# Designing a minibinder against a Pseudomonadaceae chemotaxis protein

The target is a chemotaxis protein from Pseudomonadaceae.

Target sequence: MRIGDLTWSNPTARSSDETAASEAQTNAPLTSNREIAESVKVSLSERAERAQQSRNTKDIDDTDLPELIKQLLKQIRELKQQIAELQQQMAELARQQGLTAEERATRLDALRTELTSLSSALTSAYSALAKAMKQQDLTDEQRTSVLKLMNA

Starting minibinder: GDDFKEILQESFNQFVEYIANTDGNPKDYQDIFDRFANLFMEILLKALDEDDSDDEEFEELIELISKFFEKFFKKIDKKLLKKD

This is the structural model for those sequences.
């Protein structure tokens, strides 16, 4: 059985359960995952398909990091996901999905307001994480783990 | 130098130029953001390790990072909405 492939992995963008031949991996490209992220979140709830989303939090939970730092890492992942989803919605809205110009402007304004709020929350979370890392007296190994987990 | 503010500013300028030259989708911009955020955290941690009693310098770094995040997202927004 070959690995489904890897070339572009697009095949299974829609048929998650059926990634048959390519189950291996169609490691859906991050692009694909993100573009449909909000609609695909349903599949994240129970499948192992979470491989491509920012992963469940098991990688964070399996560390010896203090609980505050684990919470901040999880919050950062959630905020980054929400920001990415919002940016996708803004891009799609700009393409005229059957809205009047007035309705589009109103919806864009709402999305921009939410993006500003999420961006501020994300900055606060990074600041809190840096301060918590200093206050918790982390080892060098733990600090390295935090930096790796921030982008996982 | 090790002037952390200067390092942050130069890195931000490089990321802004990269965004301007990229015709990516939102995922590509998220990847760029992740690299930027990781660099910010490394700089913050180094600043805390040096003389972490200098709260004023740390707060200035945080404020600068906040401004960079805002500018970064504004630049991405323009790219996604048609401004490039």
């Amino acid at each position: 059985m070959r690995i489904g492939d890897l070339t572009w992995s697009n095949p299974t963008a829609r048929s998650s359960d059926e990634t048959a031949a390519s189950e291996a991996q169609t490691n859906a490209p991050l692009t694909s995952n993100r573009e449909i992220a909000e609609s695909v979140k349903v599949s994240l709830s129970e499948r192992a398909e979470r491989a491509q989303q920012s992963r469940n939090t098991k990688d964070i939970d399996d560390t010896d990091l203090p609980e505050l730092i684990k919470q901040l890492l999880k919050q950062i992942r959630e905020l980054k996901q929400q920001i990415a989803e919002l940016q996708q919605q803004m891009a799609e809205l700009a393409r005229q999905q059957g809205l009047t110009a007035e309705e589009r402007a109103t919806r864009l304004d709402a999305l921009r307001t939410e993006l500003t709020s999420l961006s501020s929350a994300l900055t606060s979370a990074y600041s809190a994480l840096a301060k918590a890392m200093k206050q918790q007296d982390l080892t060098d190994e733990q600090r390295t783990s935090v930096l790796k987990l921030m982008n996982a | 130098g090790d002037d952390f503010k200067e390092i942050l500013q130069e890195s931000f300028n490089q990321f802004v130029e990269y965004i301007a030259n990229t015709d990516g989708n939102p995922k590509d911009y998220q990847d760029i953001f992740d690299r930027f955020a990781n660099l910010f955290m490394e700089i913050l941690l180094k600043a805390l390790d040096e003389d972490d009693s200098d709260d004023e310098e740390f707060e200035e770094l945080i404020e600068l990072i906040s401004k960079f995040f805002e500018k970064f997202f504004k630049k991405i927004d323009k790219k996604l909405l048609k401004k490039d």

All structures and binding changes described here are computed predictions, not laboratory measurements.

Candidate 1. We begin with F58Y, and the prediction is enhanced binding over the starting design. In binder helix 3, F58 rests against target A130 and K131. Tyrosine keeps the K131 contact and hydrogen bonds to both the backbone and side chain of target S127. The binder shifts, giving up its E59 salt bridge to target K131 and its E42 contact with target L147, but the new hydrogen bonds plausibly outweigh those losses. This becomes the current lead.

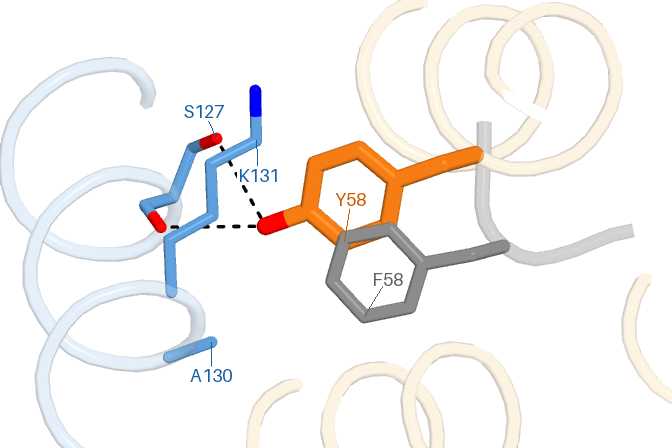
F58Y with target S127, A130 and K131, showing the old side chain in gray, the new one in orange and target residues in blue. These views use one predicted model apiece and draw its polar contacts as dashes; the text follows the consensus of the predictions, so the two can differ.

Candidate 2. Relative to the current lead, F73Y is expected to be detrimental to binding. Either ring at this helix 3 position lies against target I83, L115 and S119, so the contacts alone do not explain the loss. Perhaps the added hydroxyl sheds water in a largely nonpolar patch without finding a partner. F73 stays.

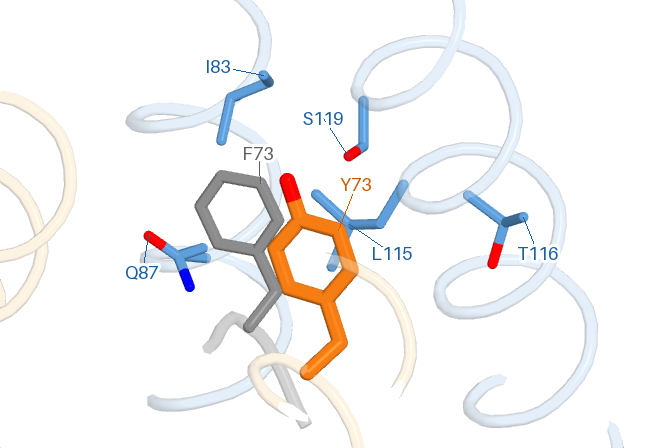
F73Y among target I83, Q87, L115, T116 and S119.

Candidate 3. Swapped into the current lead, L48I+D84R is predicted to impair binding. In helix 2, isoleucine meets target A130, K131 and K134 just as leucine does. At the binder's C terminus, D84 only grazes target R95, whereas R84 puts a positive charge near target R104. Repulsion is a reasonable suspect, though neither replacement is tested alone. Both are dropped.

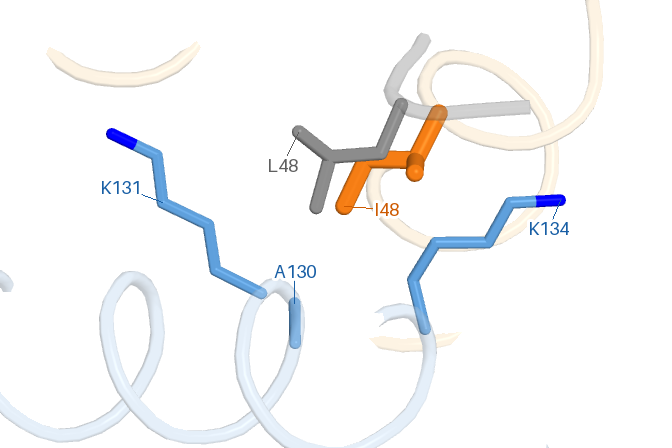
L48I beside target A130, K131 and K134.

Candidate 4. After D49W, the binder is predicted to bind more loosely. D49 in helix 2 forms salt bridges with target K134 and R143, and tryptophan trades them for packing against target M133 and R143. The binder moves, bringing its P26 onto target A91 and its Q30 onto target A84, while its D34, M41 and L44 lose contacts. The ring seems a poor exchange for charge pairing, and D49 stays.

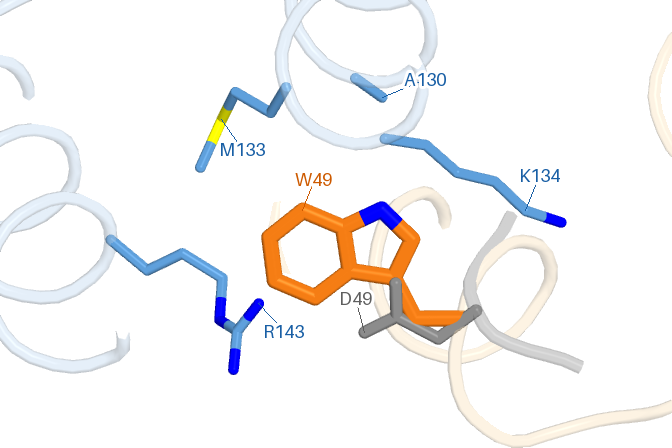
D49W near target A130, M133, K134 and R143, with the old binder superposed on the new pose.

Candidate 5. Next is M41D, and the prediction is sharply reduced binding. From helix 2, M41 reaches into a hydrophobic patch formed by target Y126, L129, A130, L147 and M150. The variant cannot be placed reliably, so its contacts are unknown. A short, charged side chain would presumably leave that patch unfilled and be costly to bury. M41 is retained.

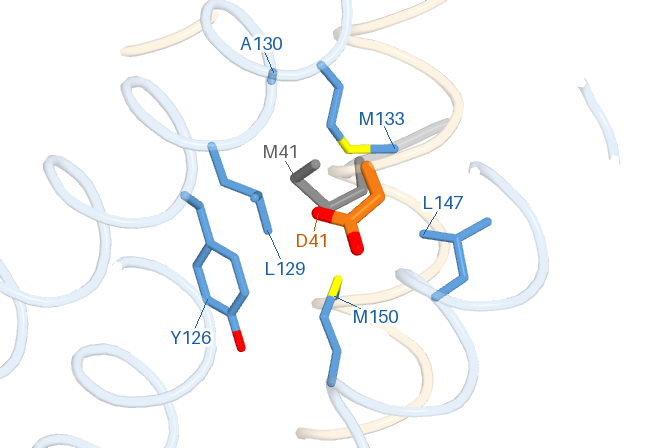
M41D superposed on the earlier design's pose, with target Y126, L129, A130, M133, L147 and M150.

Candidate 6. Compared with the current lead, Y58S is expected to be harmful to binding. Tyrosine hydrogen bonds to target S127 and leans on target K131, while serine makes no consistent contact. Elsewhere, binder P26 and D77 gain contacts and binder D34 and M41 lose some. A hydroxyl here apparently needs the ring to carry it across to the target, so Y58 remains.

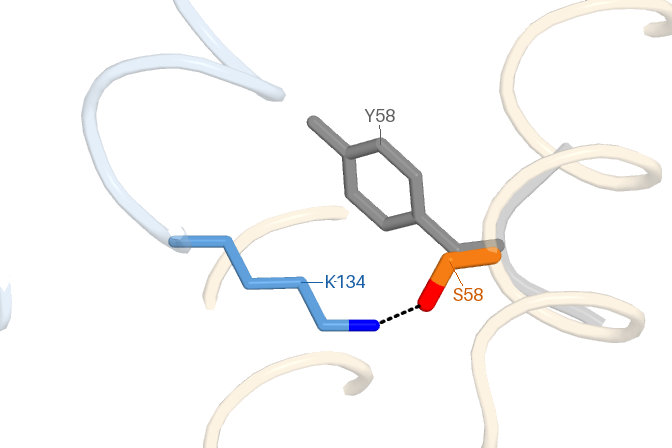
Y58S and target K134, with the old binder overlaid on the new pose.

Candidate 7. Introduced into the current lead, L44Y+I76L is expected to impair binding severely. L44 in helix 2 sits against target A130, while I76 in helix 3 only brushes target Q87. No trustworthy pose emerges for the variant. Tyrosine may be too large for the space beside A130, but its effect cannot be separated from that of I76L. Neither is kept.

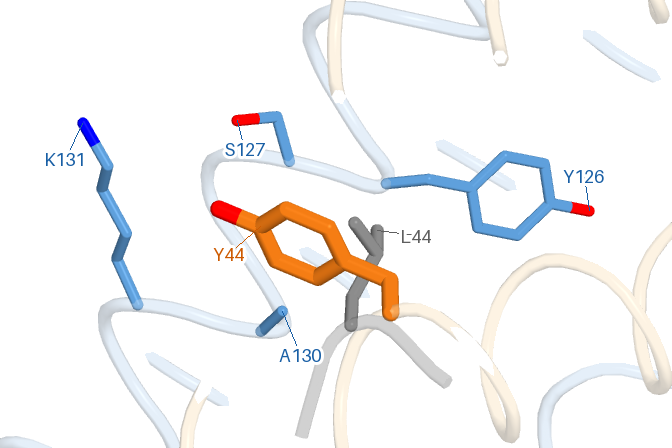
L44Y overlaid on the earlier design's pose, with target Y126, S127, A130 and K131.

Candidate 8. After P26L+E70K, the binder is predicted to bind tighter. P26 in helix 2 has no persistent contact, whereas leucine reaches target Q87 and Q88. In helix 3, E70 skims target T116 and S119, and lysine settles against T116. Binder F40 also meets target Y126, and the salt bridge from binder E59 to target K131 returns. The longer side chains may supply useful packing surface, though the credit cannot be divided. Both replacements enter the current lead.

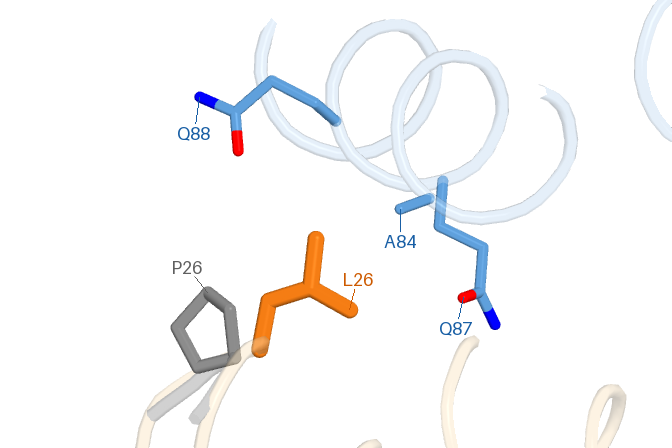
P26L beside target A84, Q87 and Q88, with the old binder superposed on the new pose.

Candidate 9. For F73V, the prediction is much weaker binding. Phenylalanine spans target I83, L115, S119 and L122, but valine reaches only L115. The pose shifts, with binder K70 gaining a hydrogen bond to target S120, binder L81 meeting target L108, and binder D34 losing its packing against target N151. Valine probably leaves too much of the hydrophobic patch uncovered, and F73 is kept.

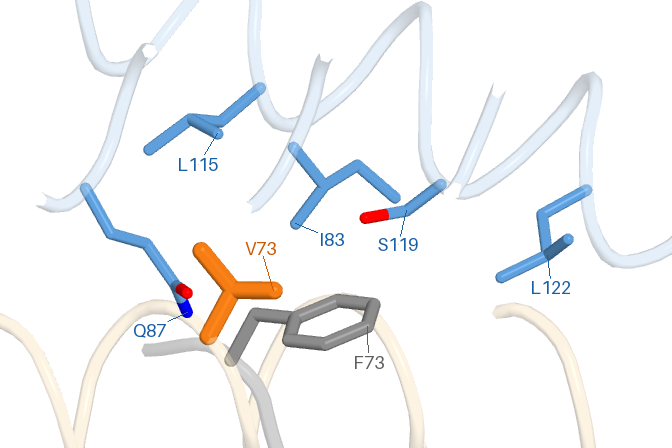
F73V among target I83, Q87, L115, S119 and L122.

Candidate 10. Q14R+I76D is modelled as detrimental to binding, relative to the current lead. Position 14 in helix 1 has no stable target contact either way, and position 76 remains at the fringe of target Q87. Yet the binder shifts, and its L26 and F40 lose their contacts. Aspartate is a poor helix former and might disturb helix 3, but the direct contacts reveal no cause and either replacement could be responsible. The pair is set aside.

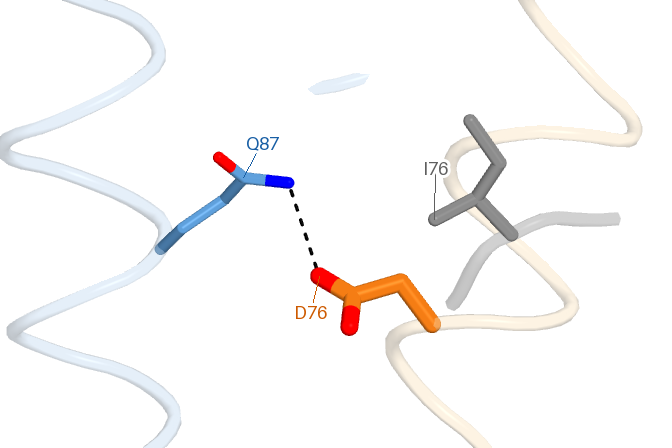
I76D with target Q87.

Candidate 11. Placed in the current lead, L80F is predicted to weaken binding. Near the end of helix 3, L80 lightly touches target Q87 and A91. Phenylalanine sits more firmly on A91, but binder F40 loses target Y126 and binder F73 loses target L122. Extra bulk at the edge may compromise packing in the middle of the interface. L80 stays.

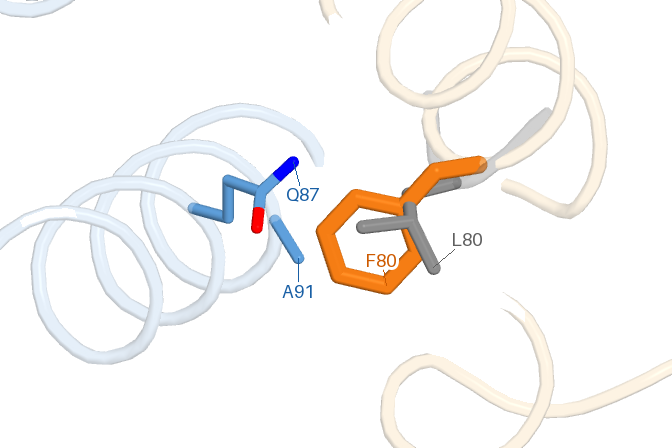
L80F beside target Q87 and A91.

Candidate 12. After Y18R+E42P, the binder is expected to hold the target more loosely. Neither tyrosine nor arginine at position 18 in helix 1 engages the target consistently, and proline removes the marginal contact of binder E42 with target L147. Binder D34 and F73 lose packing against target N151 and L122, respectively. Proline could distort helix 2 right beside M41, although Y18R may also contribute. Neither is carried forward.

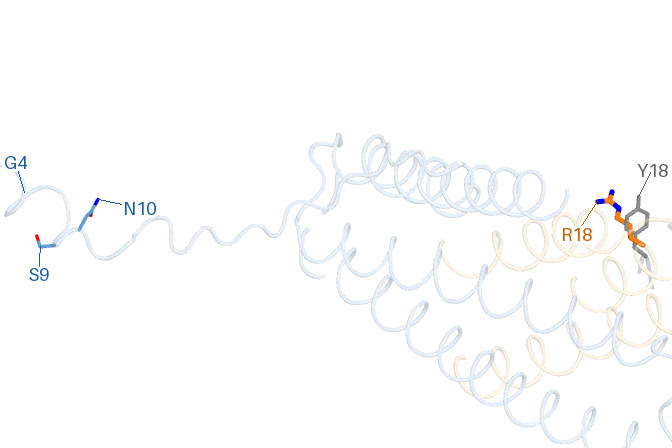
Y18R with target G4, S9 and N10.

Candidate 13. Turning to E17D, the prediction is essentially unchanged binding. The replacement shortens a helix 1 side chain while preserving its charge. The pose shifts, but neither residue makes a lasting target contact, which probably explains the indifference. The current lead keeps E17.

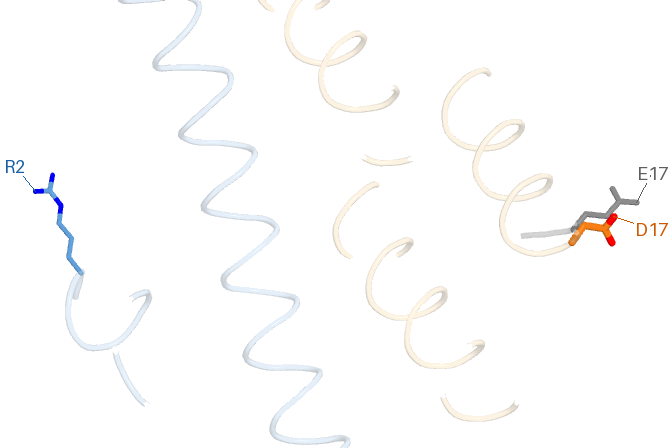
E17D with target R2.

Candidate 14. Against the current lead, E17Q is expected to be neutral for binding. This time the charge goes and the length stays, again without a stable target contact. Binder Y58 gains some packing against target S127, to no evident benefit. The charge at position 17 seems to matter little, and the current lead is unchanged.

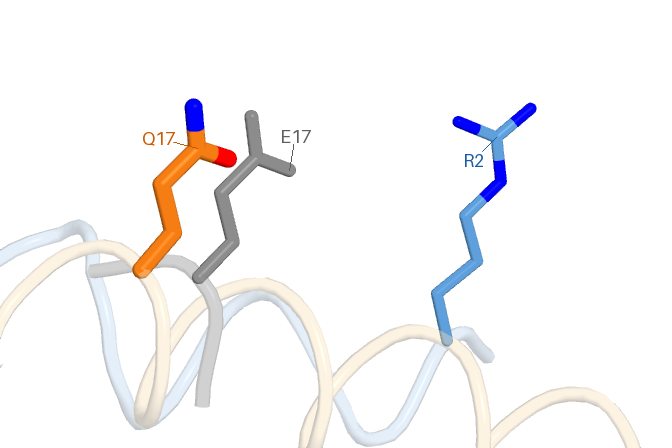
E17Q with target R2.

Candidate 15. Swapped into the current lead, I62Q is predicted to impair binding greatly. I62 in helix 3 lies against target S127, and glutamine keeps that contact while adding a hydrogen bond. However, the pose shifts, binder D34 and N38 lose interactions with target N151, and binder F40 leaves target Y126. The nonpolar isoleucine may help seat the helices in a way that a new hydrogen bond cannot make up for. I62 stays.

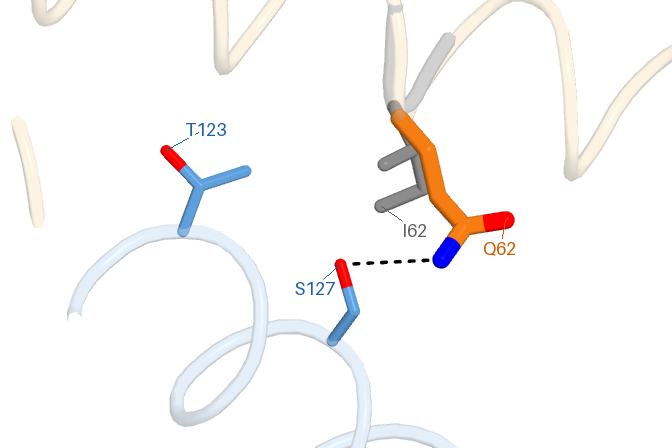
I62Q beside target T123 and S127.

Candidate 16. After F69L, the binder is predicted to bind more tightly. Both side chains at this helix 3 position contact target L122, T123 and Y126, so the partners offer no explanation. Leucine may simply fit the space more comfortably while keeping it hydrophobic. The replacement is kept.

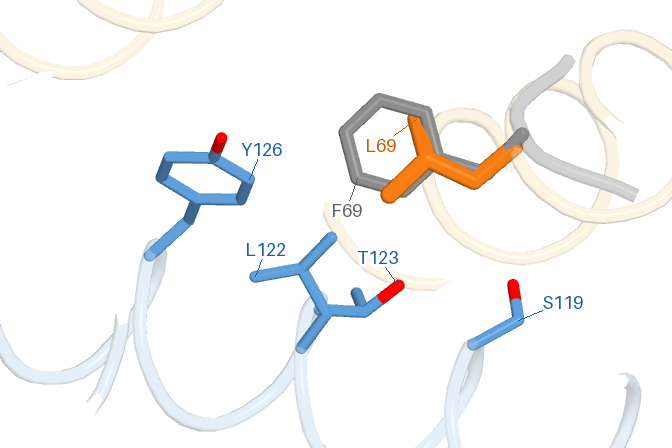
F69L among target S119, L122, T123 and Y126.

The best design overall is candidate 16, carrying P26L+F58Y+F69L+E70K. It is predicted to bind far better than the starting design, and its interface is modelled with confidence.

Final sequence: GDDFKEILQESFNQFVEYIANTDGNLKDYQDIFDRFANLFMEILLKALDEDDSDDEEYEELIELISKFLKKFFKKIDKKLLKKD

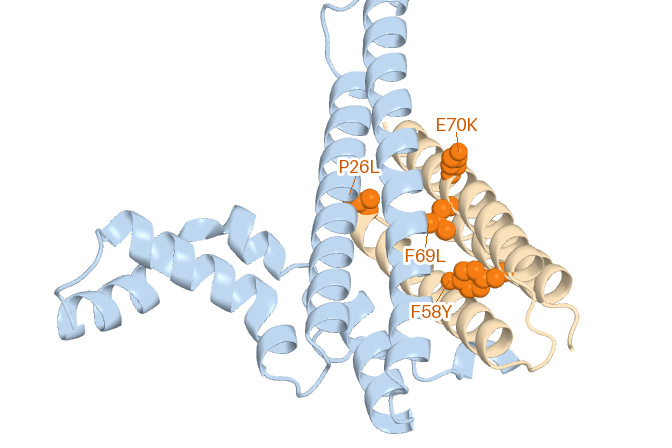
The whole final complex, with the target in pale blue, the binder in pale orange and side chains that differ from the start as orange spheres.

For this target, the predictions favor a closely fitted hydrophobic face on binder helices 2 and 3. Position 41 suits a long nonpolar side chain, here methionine, against the patch around target Y126, L129 and M150. Position 73 prefers phenylalanine to tyrosine or valine beside target I83, L115 and L122. Leucine is favored over phenylalanine at 69, and isoleucine over glutamine at 62.

Around that core, the favored polar residues are binder Y58, long enough to hydrogen bond to target S127, and binder D49, paired with target K134 and R143. Binder L26 and K70 are favored as a pair, adding packing near target Q87 and T116, while position 17 tolerates conservative changes.

The predictions argue against putting an acid in the hydrophobic patch, shrinking the rings at 58 or 73 to small side chains, or adding aromatic bulk at 49 or 80. Tyrosine at 44, proline at 42, aspartate at 76 and arginine at 84 are also suspect, though each appears only in a paired replacement. A new local contact is no guarantee of better predicted binding, particularly when packing is lost elsewhere along the helices.